# Shaping a minibinder for an AMP-binding enzyme domain

The starting design is a 65-residue minibinder of three helices, with the second and third lying against the target, an AMP-binding enzyme C-terminal domain-containing protein from Mycolicibacterium hodleri.

Starting design: SMSAEEIVQAAFDALYPRPPEDREAAKREQKRRMKEEMRGFPVAERVRAFGEFKRRFDAAERAAQ

Target: MSPAEVENALLTCDGVAEVAVVGVPDPKTGERSIAFVTASGPTAPTLADITSHLAGIGMAKPKWPEELRVVDAFPRTASGKVQKYQLRDTLQSRD

Structure prediction before any mutation:
Amino acid sequence: MSPAEVENALLTCDGVAEVAVVGVPDPKTGERSIAFVTASGPTAPTLADITSHLAGIGMAKPKWPEELRVVDAFPRTASGKVQKYQLRDTLQSRD
Amino acid sequence: SMSAEEIVQAAFDALYPRPPEDREAAKREQKRRMKEEMRGFPVAERVRAFGEFKRRFDAAERAAQ
């Protein structure tokens, strides 16, 4: 799975301002992908919104993120790079 | 009116007057502007434009190391 390909596609989705796609281990399939987004307006996108968008542009289903997390801001280094490991760590705290 | 290629070039050109420590924030700003400027474009063209912008940014960052 190419996170950049999915990320670039999701930037064209209404309601999405920024996007980071991360892969996480999955006991069933080995790995699954999760899209983290910030909203560009008052209404946050849903998983159905983004998967419908990806379907509409012809992206193959195996490339689609399995989950969506809408966040206020991404964790960043001092230079401004998104720290995807911190996004992944938020998934570990779910019960 | 500007083509997608011209929009990408303008966005890329806006990054390098900025100090290196500001470039990630500038990249975010330019992606927001690109999204607005290309709102009427075919979606495939918009996806390609974001990909080209990322490729140019990544290449320039490697060259600056």

On binder helix 2, E24 rests on the target's S79–K81 loop, R28 forms a salt bridge with target E18 beside R76, and K35 hydrogen-bonds to the target backbone at L11 and V16. On helix 3, V43, R46, V47, F50 and K54 cover a helical patch of target A4, N8, A9, L11, T12 and I57.

All structures and effects on binding here are computed from a model's assessment of the interface, not measured. Each candidate carries binder mutations made on the template, the best design so far.

## Across helices 2 and 3

What does E24->R/K35->V/R46->K/V47->N do?

Prediction: The candidate is predicted to bind worse. It has no reliable placement on the target. Valine cannot make K35's side-chain hydrogen bonds and asparagine makes a packing position polar, but no mutation can be singled out.

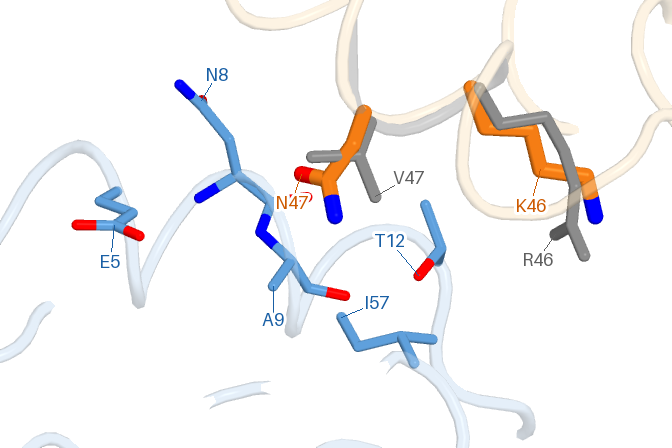
V47->N and R46->K laid onto the template's pose near target N8, A9 and T12, with old side chains gray, new ones orange and target residues blue. Each close-up shows one of several predicted models, with close polar atoms joined by dashes; a bond that most other predictions lack is treated as absent in the text.

How does F50->I on helix 3 fare?

Prediction: Predicted affinity decreases. The ring of F50 lies on target N8, L11 and T12. With isoleucine the pose becomes uncertain, perhaps because a smaller side chain covers less of this patch.

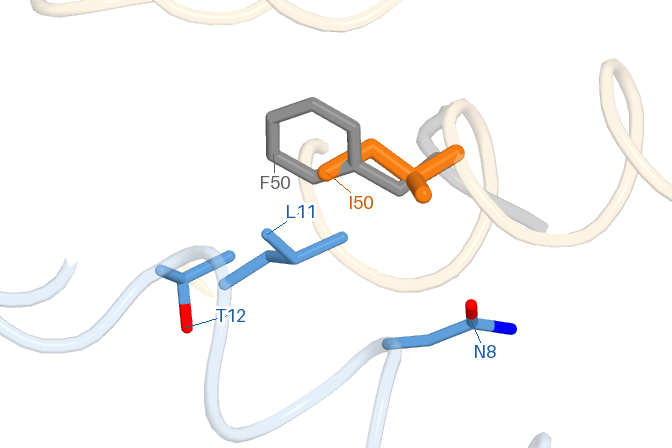
F50->I beside target N8, L11 and T12.

What about R28->Y on helix 2?

Prediction: The predicted effect is negative. No dependable pose emerges, plausibly because tyrosine lacks the charge that pairs arginine with target E18.

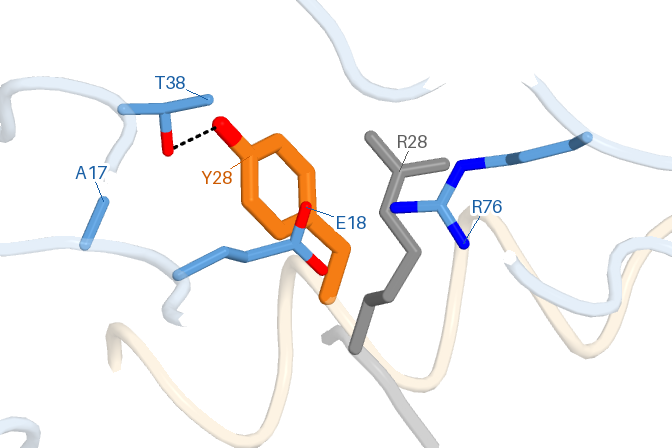
R28->Y near target E18 and R76.

What follows from E24->T/R28->Y/F50->N/G51->N?

Prediction: This set is predicted to impair binding. Its placement is unresolved. It removes both R28's charge and F50's ring, and alters positions facing the target's S79–K81 loop and N8, so several causes are possible.

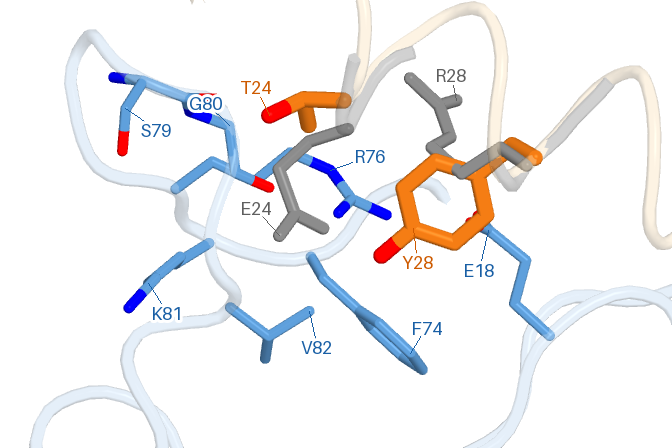
R28->Y and E24->T laid onto the template's pose near target E18, R76 and S79–K81.

And from E24->Q/R46->Y/G51->D/K54->N?

Prediction: The candidate is inferior by the score. In the template, E24 meets the target loop, R46 hydrogen-bonds to the backbone of target T12, and K54 lies on target A4. The new pose is too uncertain to show which contacts survive.

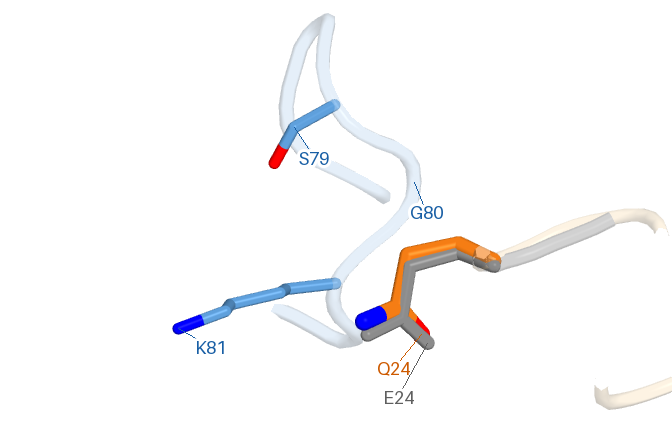
E24->Q laid onto the template's pose beside target S79, G80 and K81.

## The binder loop and the target's helical face

Does R39->K, in a binder loop, matter?

Prediction: Predicted affinity is about the same, and the template stays. Neither side chain keeps a lasting contact with the target.

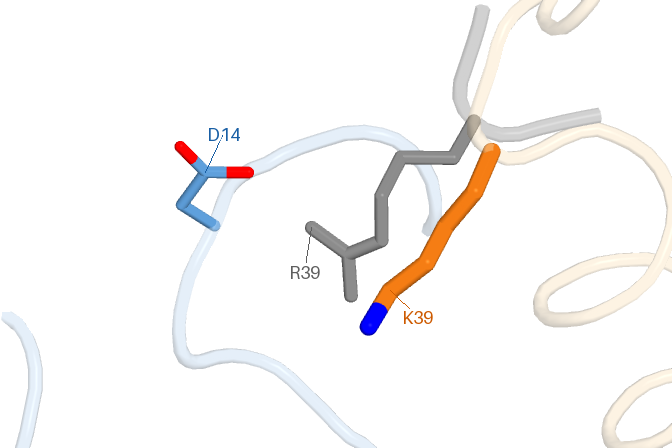
R39->K with target D14.

What does K54->R on helix 3 do?

Prediction: It is predicted to improve binding. Arginine keeps the packing on target A4 and adds a salt bridge with E7 and a hydrogen bond to N8. Its longer, forked side chain probably lets it reach both partners. This candidate becomes the template.

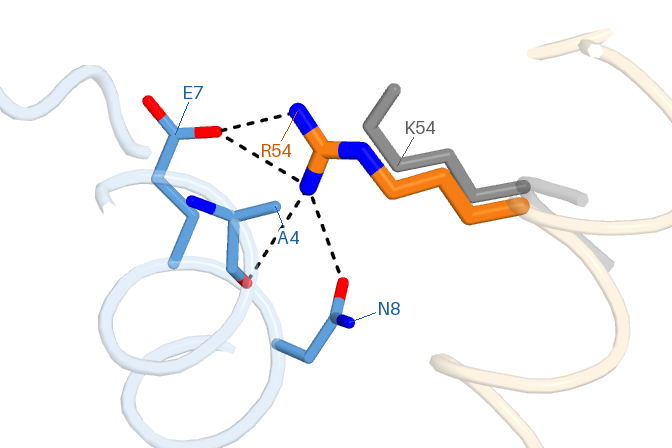
K54->R beside target A4, E7 and N8.

How does K31->M on helix 2 fare?

Prediction: Predicted affinity increases, and M31 is carried forward. Lysine only grazes target L11, whereas methionine settles against it, a likely hydrophobic match. Elsewhere, binder K35 trades hydrogen bonds to the target backbone at L11 and C13 for one at A17. Binder V43 gains packing on target T12 as V47 loses it, and R54 reaches target L11.

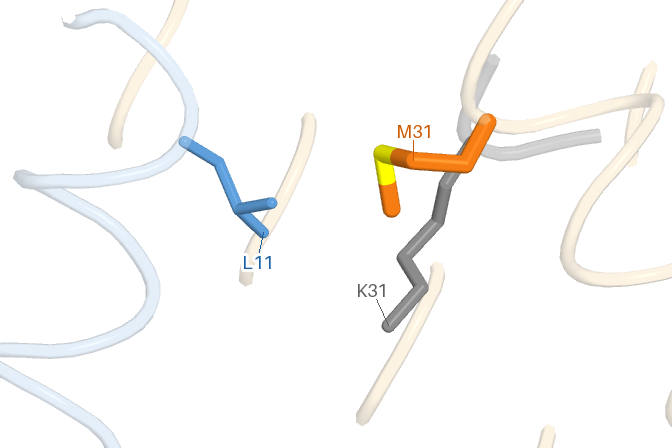
K31->M beside target L11.

What about V47->L on helix 3?

Prediction: The candidate is predicted to bind worse. Both side chains rest on target N8 and A9, so the contacts do not explain the difference.

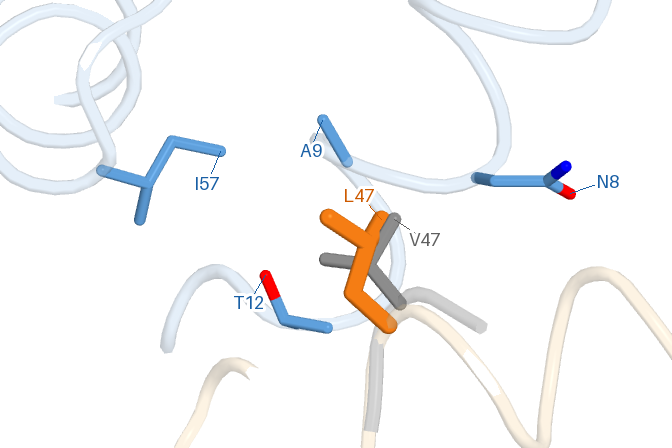
V47->L near target N8, A9, T12 and I57.

What happens with R54->Y?

Prediction: Predicted affinity decreases sharply. Tyrosine still lies against target L11 but loses the salt bridge with E7 and the hydrogen bond to N8, suggesting that packing cannot replace these polar links.

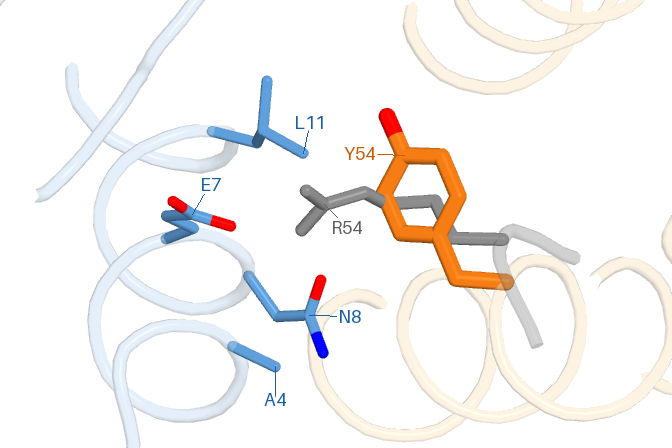
R54->Y among target A4, E7, N8 and L11.

How does K35->R on helix 2 compare?

Prediction: It is inferior by the score. Arginine keeps the hydrogen bonds to the target backbone at V16 and A17, and replaces packing on L11 with another backbone bond. These contacts offer no clear reason for the decline.

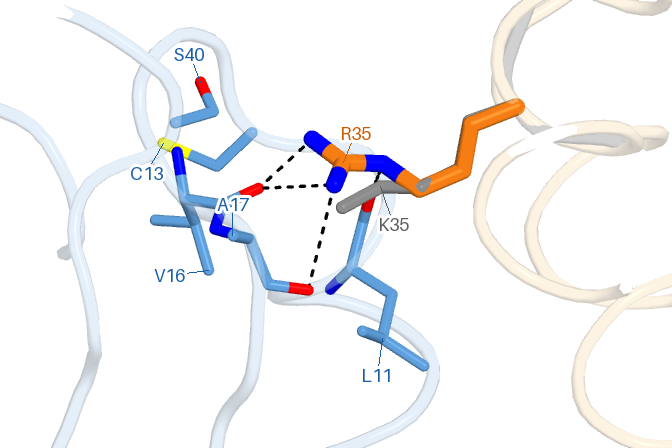
K35->R near target L11, V16 and A17.

What does R54->V do?

Prediction: It is predicted to impair binding severely. The binder has no trustworthy pose, probably because short, uncharged valine cannot supply arginine's bonds to target E7 and N8.

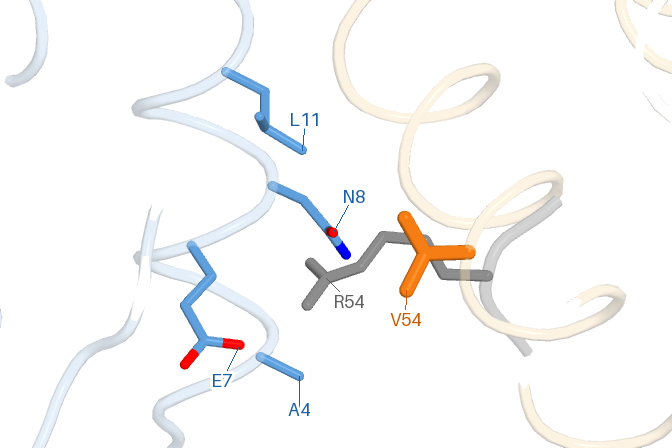
R54->V with target A4, E7, N8 and L11.

## The outer surface and the contact helices

What follows from R18->A/D22->Q/A44->P/A59->E, spread over a loop and helices 2 and 3?

Prediction: The candidate is predicted to bind better, and all four mutations join the template. None of these positions touches the target consistently, before or after. Binder K35 moves a backbone hydrogen bond from target A17 to L11 and now leans on A17, while R54 loses its packing on L11. These shifts do not explain the gain, and no single mutation can take the credit.

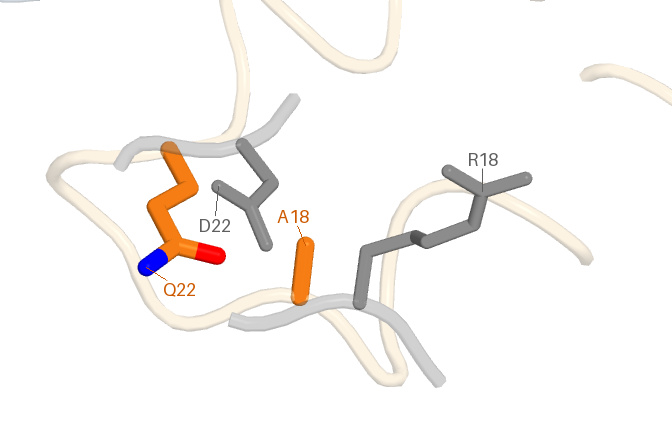
R18->A and D22->Q, with no target residue near enough to draw.

What about R28->E on helix 2?

Prediction: The predicted effect is strongly negative. The salt bridge with target E18 and the packing on E18 and R76 disappear. Glutamate instead sits near the like charge of E18, which probably repels it.

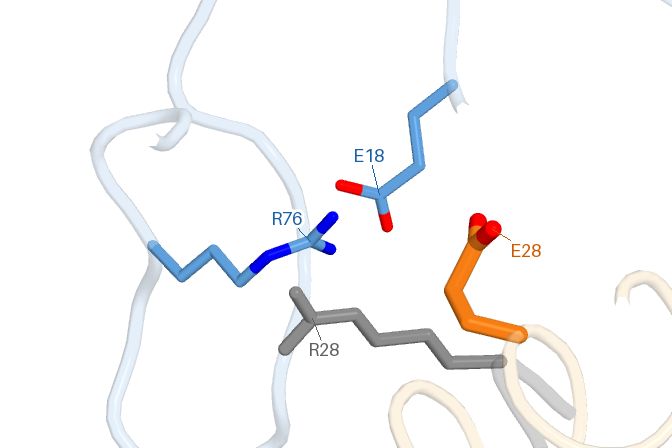
R28->E beside target E18 and R76.

How does K35->R fare on this template?

Prediction: It is predicted to bind far worse. Arginine retains lysine's contacts and adds a hydrogen bond to the backbone of target A17 and packing on L11. Again the contacts leave the result unexplained, a reminder that extra contacts need not mean a better design.

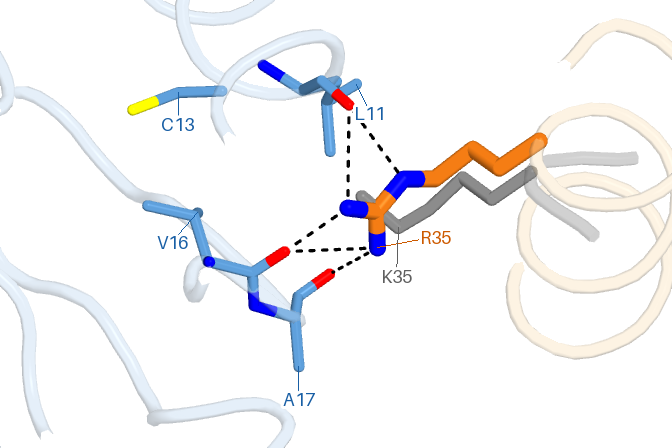
K35->R near target L11, C13, V16 and A17.

What does V47->N do on its own?

Prediction: Predicted affinity decreases greatly. Valine nestles against target N8, A9 and T12, while asparagine only skims them and I57. Together with the leucine result, this suggests that both shape and nonpolar character matter here.

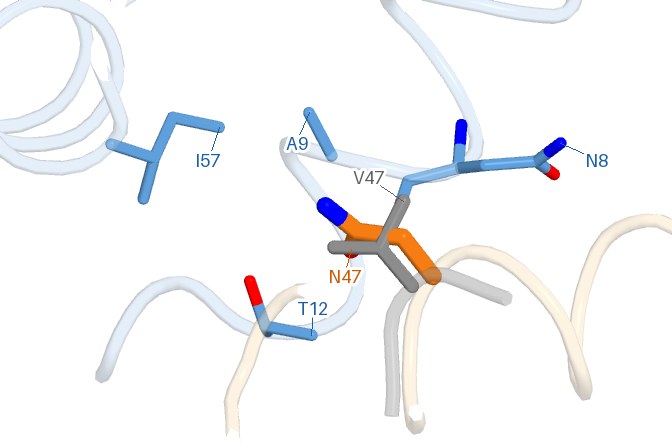
V47->N with target N8, A9, T12 and I57.

How does E21->H/R28->E/V47->A/F50->I compare?

Prediction: The combination is inferior by the score. H21 gives up a faint contact with target S79, E28 faces the like charge of E18, and A47 scarcely reaches valine's patch. I50 lies on target N8 and L11 instead of L11 and T12. Binder M31 and K35 lose packing while V43 and R54 gain some. Charge reversal probably contributes, since R28->E is unfavorable alone.

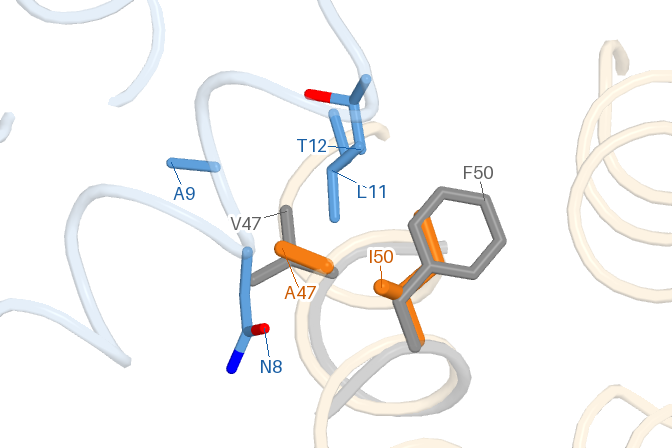
F50->I and V47->A near target N8, A9, L11 and T12.

What happens with A4->S/A14->E/Q22->D/V43->P, across all three binder helices?

Prediction: The set is predicted to impair binding greatly. Of these positions, only 43 contacts the target: valine rests on T12 and I57, while proline merely brushes I57. Binder K35 and R54 also shift their contacts. The lost packing is a plausible cause, but the other mutations may affect the fold.

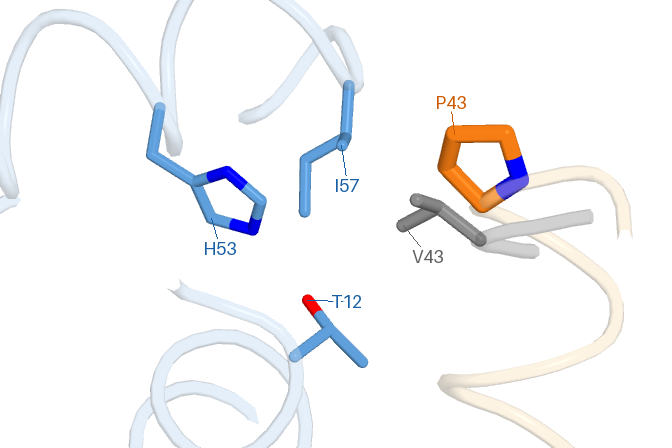
V43->P near target T12, H53 and I57.

## The interface as a whole

The best design carries R18->A/D22->Q/K31->M/A44->P/K54->R/A59->E. It is predicted to bind far better than the start, with a confidently modelled interface.

Final design: SMSAEEIVQAAFDALYPAPPEQREAAKREQMRRMKEEMRGFPVPERVRAFGEFRRRFDEAERAAQ

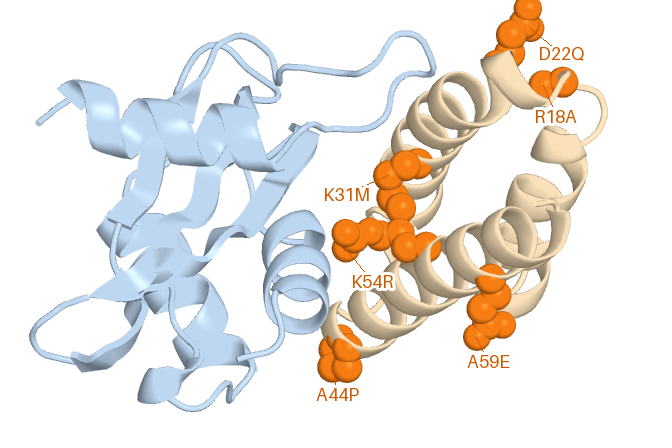
The final complex, target pale blue and binder pale orange, with side chains that differ from the start as orange spheres.

On binder helix 3, the predictions favor arginine at 54 to engage target E7 and N8, and compact valine at 47 against N8, A9 and T12. They also favor phenylalanine at 50 over L11 and T12 and, less certainly, valine at 43 against T12 and I57. On helix 2, they favor arginine at 28 opposite target E18, methionine at 31 on L11, and lysine at 35 to bond with the target backbone. Binder E24 and R46 also make contact, but neither is tested alone.

The predictions argue against removing or reversing the positive charge at 28, removing it at 54, or substituting arginine at 35. They also argue against replacing the ring at 50 with isoleucine, or making 47 larger or polar.